# Mutations in a minibinder against a Legionella cupin domain

The target is a cupin type-2 domain-containing protein from Legionella hackeliae, with the sequence: MLLMNGKLNLATKEKLSHGVELCEIHLDENVPFRGSYFAVQPGCQTPLDAHQEKEIWIILKGTGILHCDNRIIPVNENDILYFKAHSTHQICNSGANNLLVCSIYW

The 90-residue minibinder starts as: SSRKLKDALIVFVIIFYIILIVANPEKEEEHEEIFQDLLKILKKPEHTEKSFEDIMEISVKGLKAVGGSEEKVEVLKKLFEIFKKELEEQ

Computed backbone of the complex, before any changes:
Amino acid sequence: MLLMNGKLNLATKEKLSHGVELCEIHLDENVPFRGSYFAVQPGCQTPLDAHQEKEIWIILKGTGILHCDNRIIPVNENDILYFKAHSTHQICNSGANNLLVCSIYW
Amino acid sequence: SSRKLKDALIVFVIIFYIILIVANPEKEEEHEEIFQDLLKILKKPEHTEKSFEDIMEISVKGLKAVGGSEEKVEVLKKLFEIFKKELEEQ
């Protein structure tokens, strides 16, 4: 479905939580990866999450504070973050501009 | 396996396309041209390490052509290595 007619298809934005909007990346259902693109407004944060899937976050724009497995880690634009299965993860936007993140999980 | 390589290539191209848009949202025609070149490789019946090399080359050139930063180019290179390692550990 994602590459149907040779075009990339993105879902409409949906609200994940206060100040956090997410767009699912529609991948072919036979591809074992799922993806999203999300934006975190200044002063807002993603829900704390944990799941079976491995996950990569790519910090496309902005800065933030990552809470991962009881660690607090400052993150910057262009950082790539890897979360193993069942690791807890949450990012807070401590900056003045939107924090833009691409997520791939599998 | 070839299926695992295709899946990794698809994921990489999707991430690249998002990076391309974020790097320069106003270069829509360039984004489409680059994406069509990548699709030609993805639509091949078989995929190899050469397919990864070709996609990386097109992706790096495309990102630079739309004014993407050296830092974003390094992101692409790091992602390539991550997906490569993930395939080897299967």

The site is a largely hydrophobic strand surface on the target, including Ile25, Phe33, Ile58, Ile80 and Ile104, bordered by loops. The binder meets it with helices 1, 2 and 4. All structures here are computed, and every effect on binding is a prediction drawn from them, not a measurement.

## Ile15Glu, Lys78Met and Ile82Thr

With Ile15Glu, Lys78Met and Ile82Thr, predicted binding goes down. Binder Ile15 originally lies against target Ile58 and Ile104, while the other two positions meet target Ile80. The candidate cannot be placed reliably. Burying a carboxylate among isoleucines is a plausible cost, although no mutation is isolated.

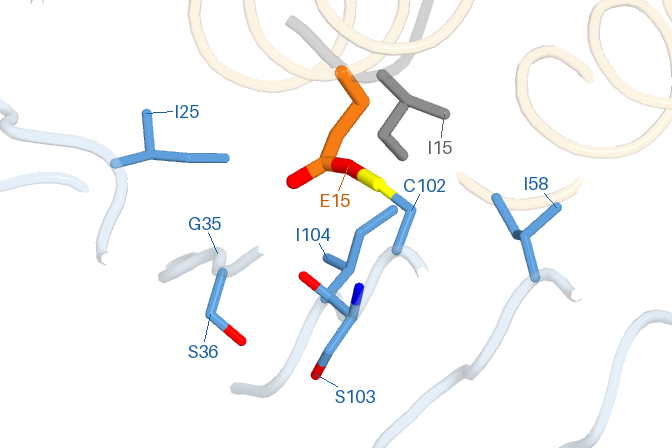
Ile15Glu near target Ile58, Cys102 and Ile104, with the old side chain gray, the new one orange and target residues blue. The close-ups each come from a single predicted structure, whose polar contacts are dashed; the text counts only contacts that most of the models share.

## Val11Phe

If Val11Phe is made, binding is likely to be better. The binder's valine reaches target Phe33 and Ile104, whereas phenylalanine spans Ile25, Leu27, Phe33, Arg34 and Gly35. The ring probably fills space that valine leaves open, helped by the absence of a side chain on that glycine. This candidate becomes the running best.

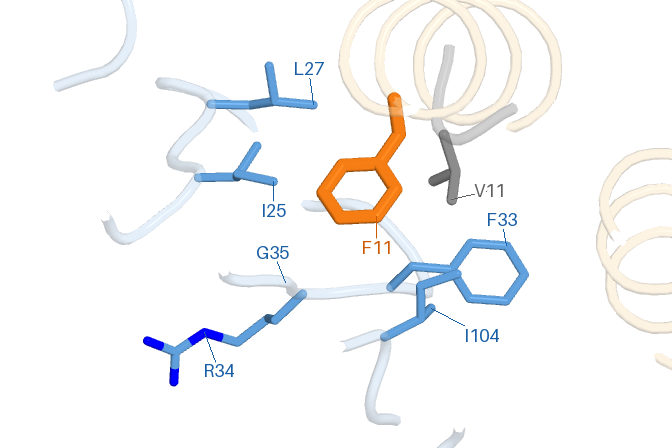
Val11Phe beside target Ile25, Leu27, Phe33, Arg34 and Gly35.

## Ile10Ala, Ile14Ala and Tyr17Glu

The candidate combining Ile10Ala, Ile14Ala and Tyr17Glu is predicted to bind more strongly than the running best. Binder position 10 grazes target Leu27 before and after, Ala14 loosens its hold on target Leu2 and Ile25, and Glu17 gives up the tyrosine's contact with target Leu8. Meanwhile, binder Asp7 gains target Asn30 and binder Ile15 regains target Ile104. Smaller side chains may let helix 1 settle differently. All three mutations carry forward.

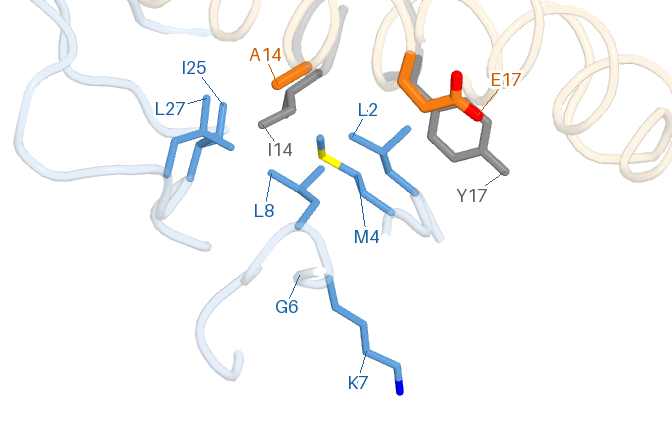
Ile14Ala and Tyr17Glu near target Leu2, Leu8, Ile25 and Leu27.

## Asp7Lys, Phe11Ile and Glu17Gln

Under Asp7Lys, Phe11Ile and Glu17Gln, predicted affinity is greatly diminished. Binder Ile11 keeps target Leu27 and Phe33 but loses Arg34, Gly35 and Ile104, consistent with a need for the ring. Binder Lys7 removes a like-charge pairing with target Asp28 but loses Asn30, and binder Gln17 only brushes the target's N-terminus.

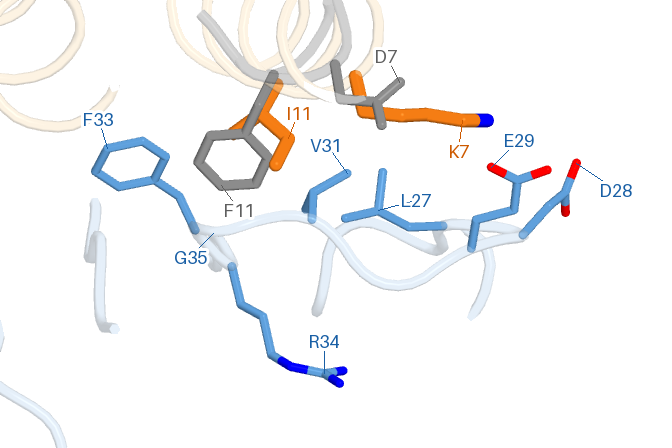
Phe11Ile and Asp7Lys near target Asp28, Val31, Phe33, Arg34 and Gly35.

## Phe35Arg, Val75Ile and Phe83Tyr

What Phe35Arg, Val75Ile and Phe83Tyr do to modelled binding is reduce it sharply. Binder Phe35 rests against target Leu2, Leu3 and Met4, a nonpolar stretch that the charged arginine hardly reaches. Binder Tyr83 keeps target Phe33 but loses Ile104, while binder Ile75 adds target Ile58. The lost hydrophobic contacts may outweigh that addition.

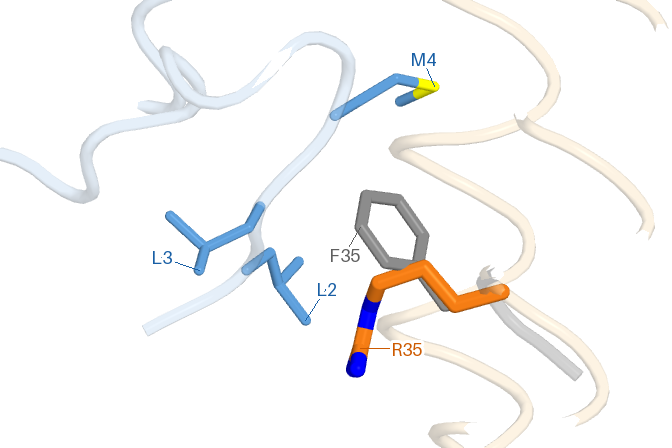
Phe35Arg beside target Leu2, Leu3 and Met4.

## Phe12Trp, Glu32Lys and Gln36Lys

According to the model, Phe12Trp, Glu32Lys and Gln36Lys together probably boost affinity. None of these binder positions contacts the target consistently, though Lys32 now skims target Asn5. Elsewhere, binder Asp7 gains target Glu29 and binder Gln90 gains target Pro32, while binder Phe83 loses target Ile104. The contacts offer no clear explanation. The candidate becomes the running best.

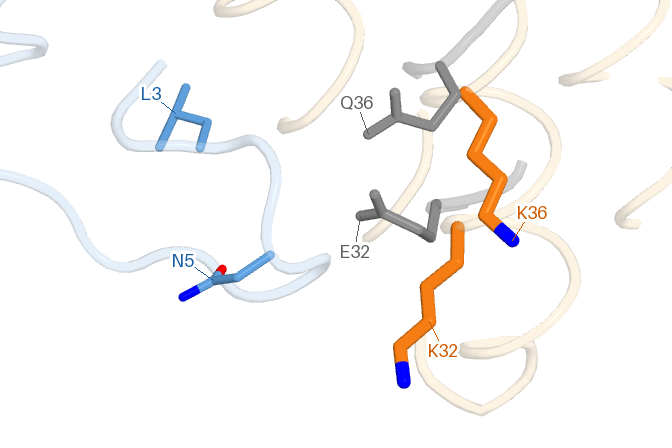
Glu32Lys and Gln36Lys near target Leu3 and Asn5.

## Asp7Thr, Ala10Lys and Glu17Arg

With Asp7Thr, Ala10Lys and Glu17Arg, computed binding falls. Binder Thr7 hydrogen-bonds to target Glu29, and binder Lys10 forms a salt bridge with it. However, two hydrogen bonds to the target's backbone disappear: binder Asp7 to Asn30, and binder Glu17, which has engaged in the running best, to Met4. These may matter more than the new charge pair.

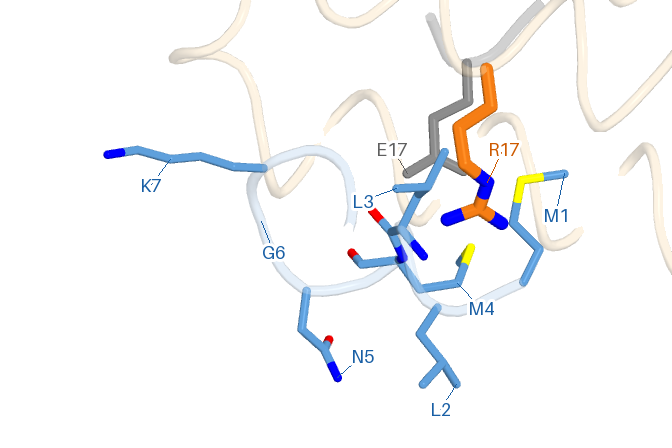
Glu17Arg beside target Leu2, Leu3 and Met4.

## Asp7Arg

If Asp7Arg is made alone, binding is expected to be poorer. The binder's aspartate lies near target Glu29, so reversing its charge might seem attractive. Yet arginine only grazes target Glu29, Asn30 and Val31, and the hydrogen bond to the Asn30 backbone is lost. That bond apparently outweighs the repulsion.

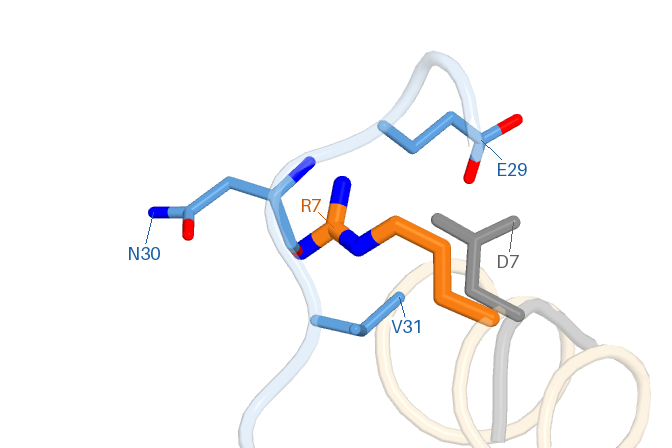
Asp7Arg beside target Glu29, Asn30 and Val31.

## Lys4His, Glu71His and Glu86Met

For Lys4His, Glu71His and Glu86Met, predicted binding is far weaker than that of the running best. Binder Met86 stays against target Phe33 and Trp106 but forfeits the glutamate's salt bridge with Lys54 and hydrogen bond to Trp106. Binder His71 withdraws from target Asn78, and three other helix 4 residues lose contacts. Binder His4 gains a hydrogen bond to the target's Asn30 backbone, seemingly too little to offset a loosened helix 4.

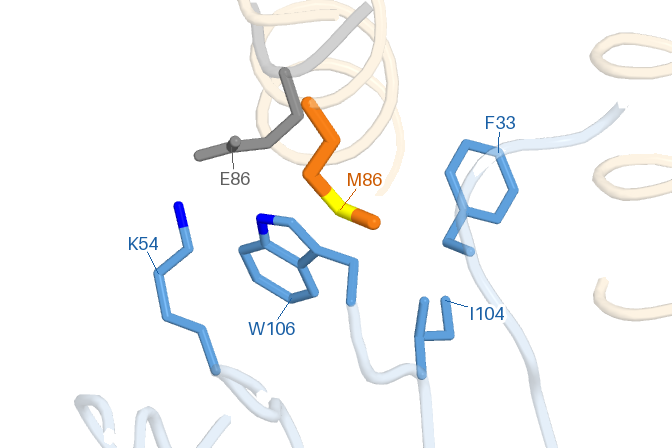
Glu86Met among target Phe33, Lys54, Ile104 and Trp106.

## Leu39Glu

With Leu39Glu, predicted affinity improves over the running best. The binder's leucine touches target Met4, whereas the glutamate makes no lasting contact. Binder Glu17 now lies against target Met4, and binder Val22 gains target Tyr37. Removing the leucine may let the target's N-terminal segment settle against helix 1. The mutation carries forward.

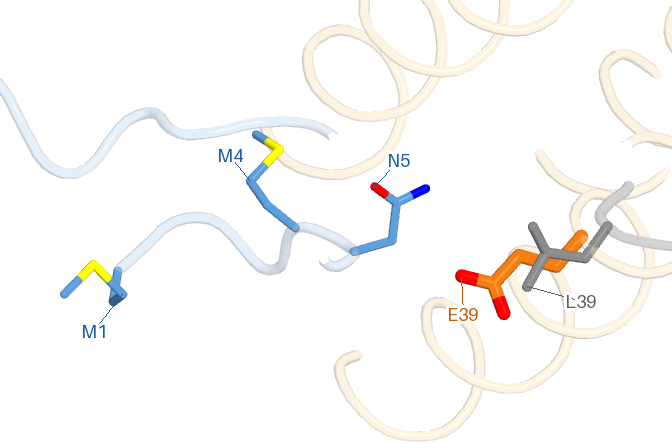
Leu39Glu near target Met1, Met4 and Asn5.

## Val13Ile, Phe35Leu and Val75Ile

The modelled effect of Val13Ile, Phe35Leu and Val75Ile is to reduce binding. Binder Leu35 loses the ring's contacts with target Met4 and Asn5, suggesting that hydrophobicity alone is insufficient there. Binder Ile13 scarcely reaches target Leu3. Binder Ile75 again adds target Ile58, while binder Leu79 loses target Ile104.

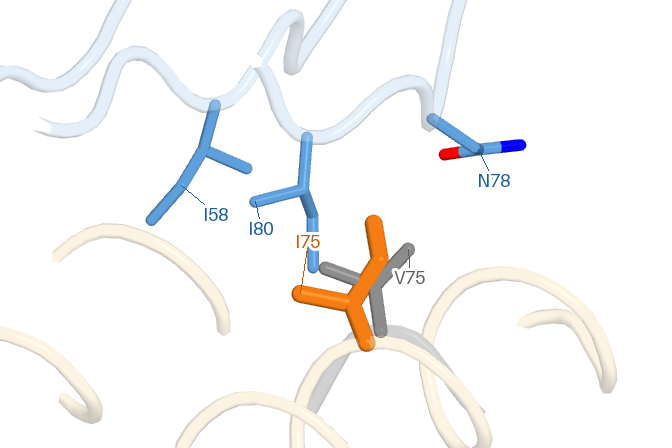
Val75Ile beside target Ile58, Asn78 and Ile80.

## Lys6Arg, Asp7Ala and Val75Ile

By the model's estimate, Lys6Arg, Asp7Ala and Val75Ile probably lower affinity. Binder position 6 stays clear of the target, and binder Ala7 touches target Asp28 but gives up the bond to Asn30. Binder Ile75 once more reaches target Ile58 as binder Leu79 loses target Ile104. The extra methyl group may displace helix 4, but this mutation is not isolated.

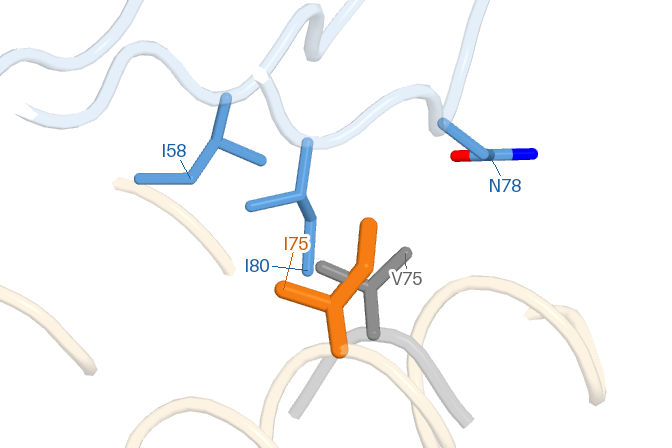
Val75Ile with target Ile58, Asn78 and Ile80.

## Ile15Leu

With Ile15Leu, predicted binding drops steeply. The binder's isoleucine contacts target Cys102 and Ile104, while leucine retains only Ile104, and binder Glu17 loses its packing against target Met4. Because the two side chains are isomers, the result suggests that this position depends on shape, particularly where the side chain branches.

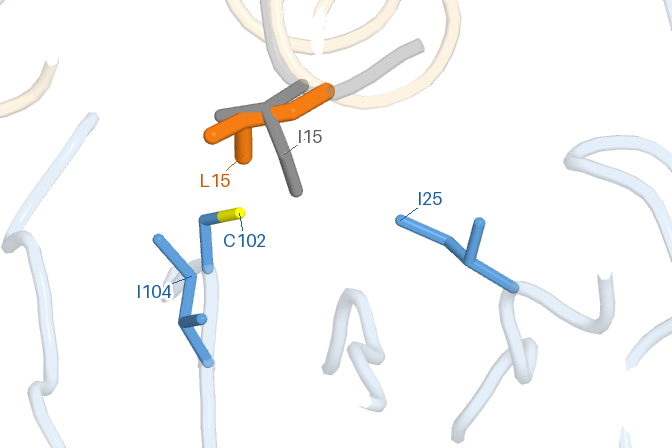
Ile15Leu near target Ile25, Cys102 and Ile104.

## Glu28Trp, Glu71Gln and Leu79Met

If Glu28Trp, Glu71Gln and Leu79Met are made, binding is likely to be much poorer. Binder position 28 remains off the interface, and binder Gln71 preserves contact with target Asn78. Binder Met79 keeps target Ile58 but trades Ile104 for Ile56 and Ile80. Flexible methionine may fit less snugly, though the contacts hardly explain so large a decline.

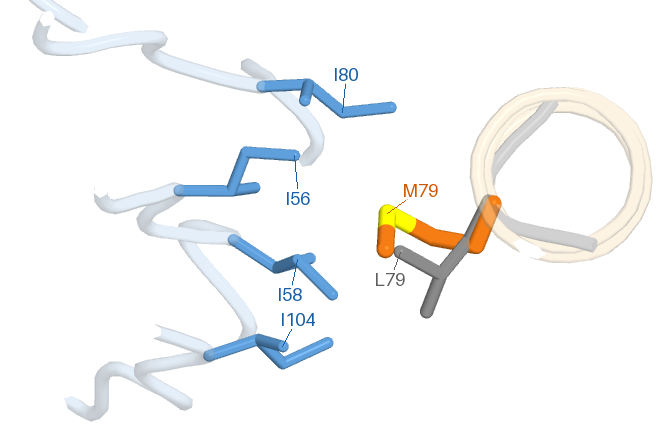
Leu79Met among target Ile56, Ile58, Ile80 and Ile104.

## Phe11Ala, Glu28Ile and Lys72His

The candidate carrying Phe11Ala, Glu28Ile and Lys72His is predicted to bind far more weakly than the running best. No dependable complex emerges. Alanine removes the binder's ring from target Phe33, Arg34, Gly35 and Ile104. Histidine is probably too short and too weakly charged to replace binder Lys72, which forms a salt bridge with target Glu77 and hydrogen bonds to Asn78 and the Leu60 backbone. Either loss could contribute.

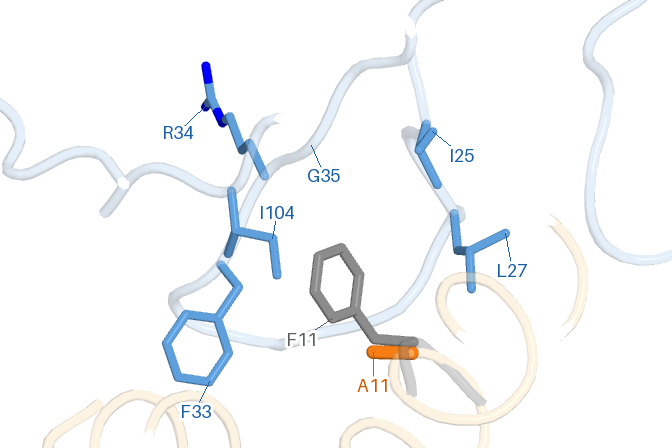
Phe11Ala, laid onto the earlier design's pose, near target Phe33, Arg34, Gly35 and Ile104.

## Glu17Lys

Under Glu17Lys, computed affinity is greatly diminished. The binder's glutamate lies along target Leu3 and Met4 and hydrogen-bonds to the Met4 backbone, while lysine disengages. A carboxylate can accept a hydrogen bond from a backbone amide and lysine cannot, which plausibly explains the loss.

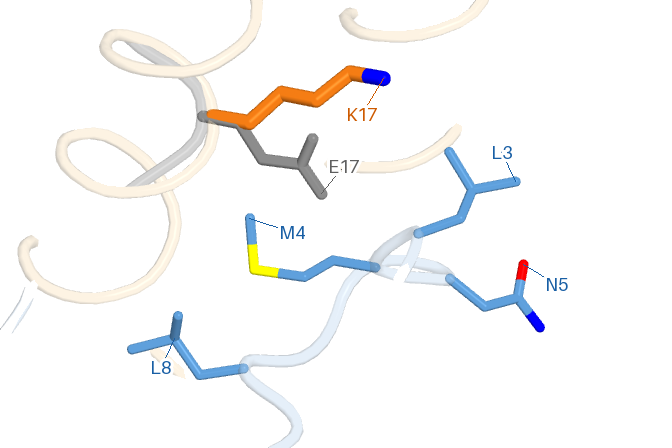
Glu17Lys near target Leu3, Met4, Asn5 and Leu8.

## Glu17Pro, His31Gly and Leu79Phe

What Glu17Pro, His31Gly and Leu79Phe are expected to do is weaken binding severely. Binder Pro17 touches target Leu8 but abandons Leu3 and Met4. Binder Phe79 adds target Ile56, while binder Ile15 loses target Cys102. Binder position 31 stays off the interface, but both glycine and proline tend to destabilize helices, so the binder's fold may suffer too.

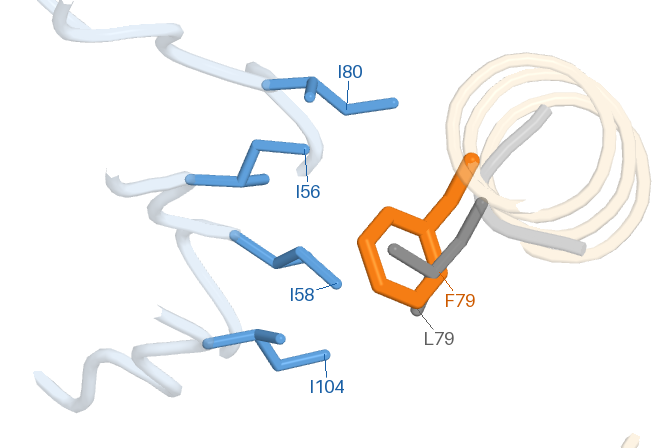
Leu79Phe among target Ile56, Ile58, Ile80 and Ile104.

## Val22Thr

In the model, Val22Thr leaves affinity about unchanged. The binder's valine meets target Tyr37, Leu60 and Leu100. Threonine keeps only Leu60, while binder Ile18 gains target Cys102. Their similar shapes may explain the tolerance. The running best retains valine.

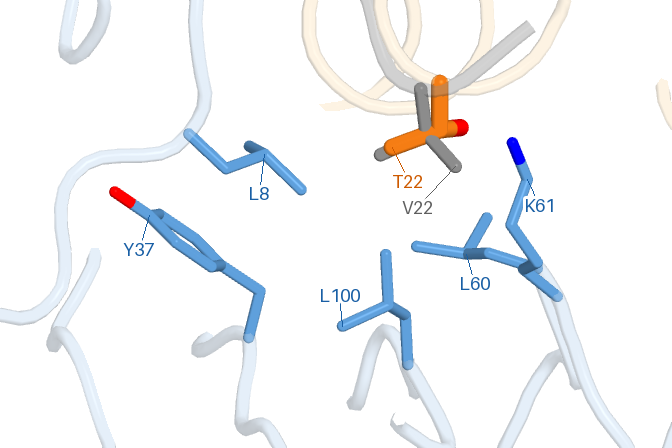
Val22Thr near target Tyr37, Leu60 and Leu100.

## The final design and the target's preferences

The overall best carries Ile10Ala, Val11Phe, Phe12Trp, Ile14Ala, Tyr17Glu, Glu32Lys, Gln36Lys and Leu39Glu. It is predicted to bind far better than the start, through a confidently modelled interface.

Its sequence is: SSRKLKDALAFWVAIFEIILIVANPEKEEEHKEIFKDLEKILKKPEHTEKSFEDIMEISVKGLKAVGGSEEKVEVLKKLFEIFKKELEEQ

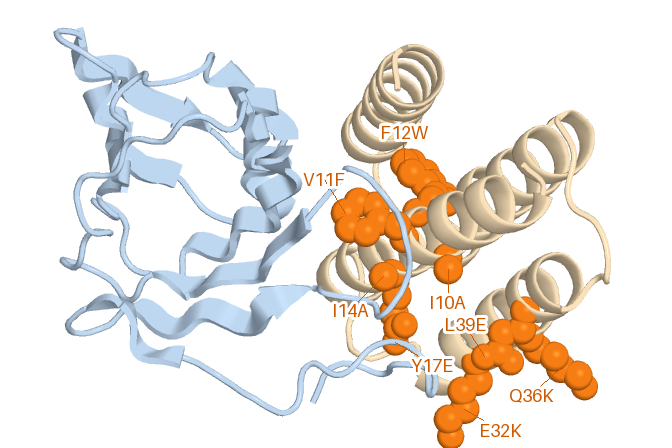
The final complex, with the target pale blue, the binder pale orange and side chains differing from the start as orange spheres.

The predictions favor closely fitted hydrophobic side chains over the target's strands. The clearest cases are binder Phe11, across target Phe33 to Gly35, and binder Ile15, against target Cys102 and Ile104. Binder Phe35, Val75 and Leu79 also appear worth keeping, although they are tested only in combinations.

Around this core, the predictions favor binder Asp7 and Glu17, which bond to the target's backbone at Asn30 and Met4. Grouped mutations also support binder Lys72 opposite target Glu77 and binder Glu86 opposite target Lys54. Binder position 39 does better with glutamate than leucine, positions 10 and 14 accept alanine, and position 22 tolerates threonine.

The changes to avoid in the binder, according to these predictions, are positive charge at 7 or 17, loss of the ring at 11 or 35, and replacement of Ile15, even by leucine.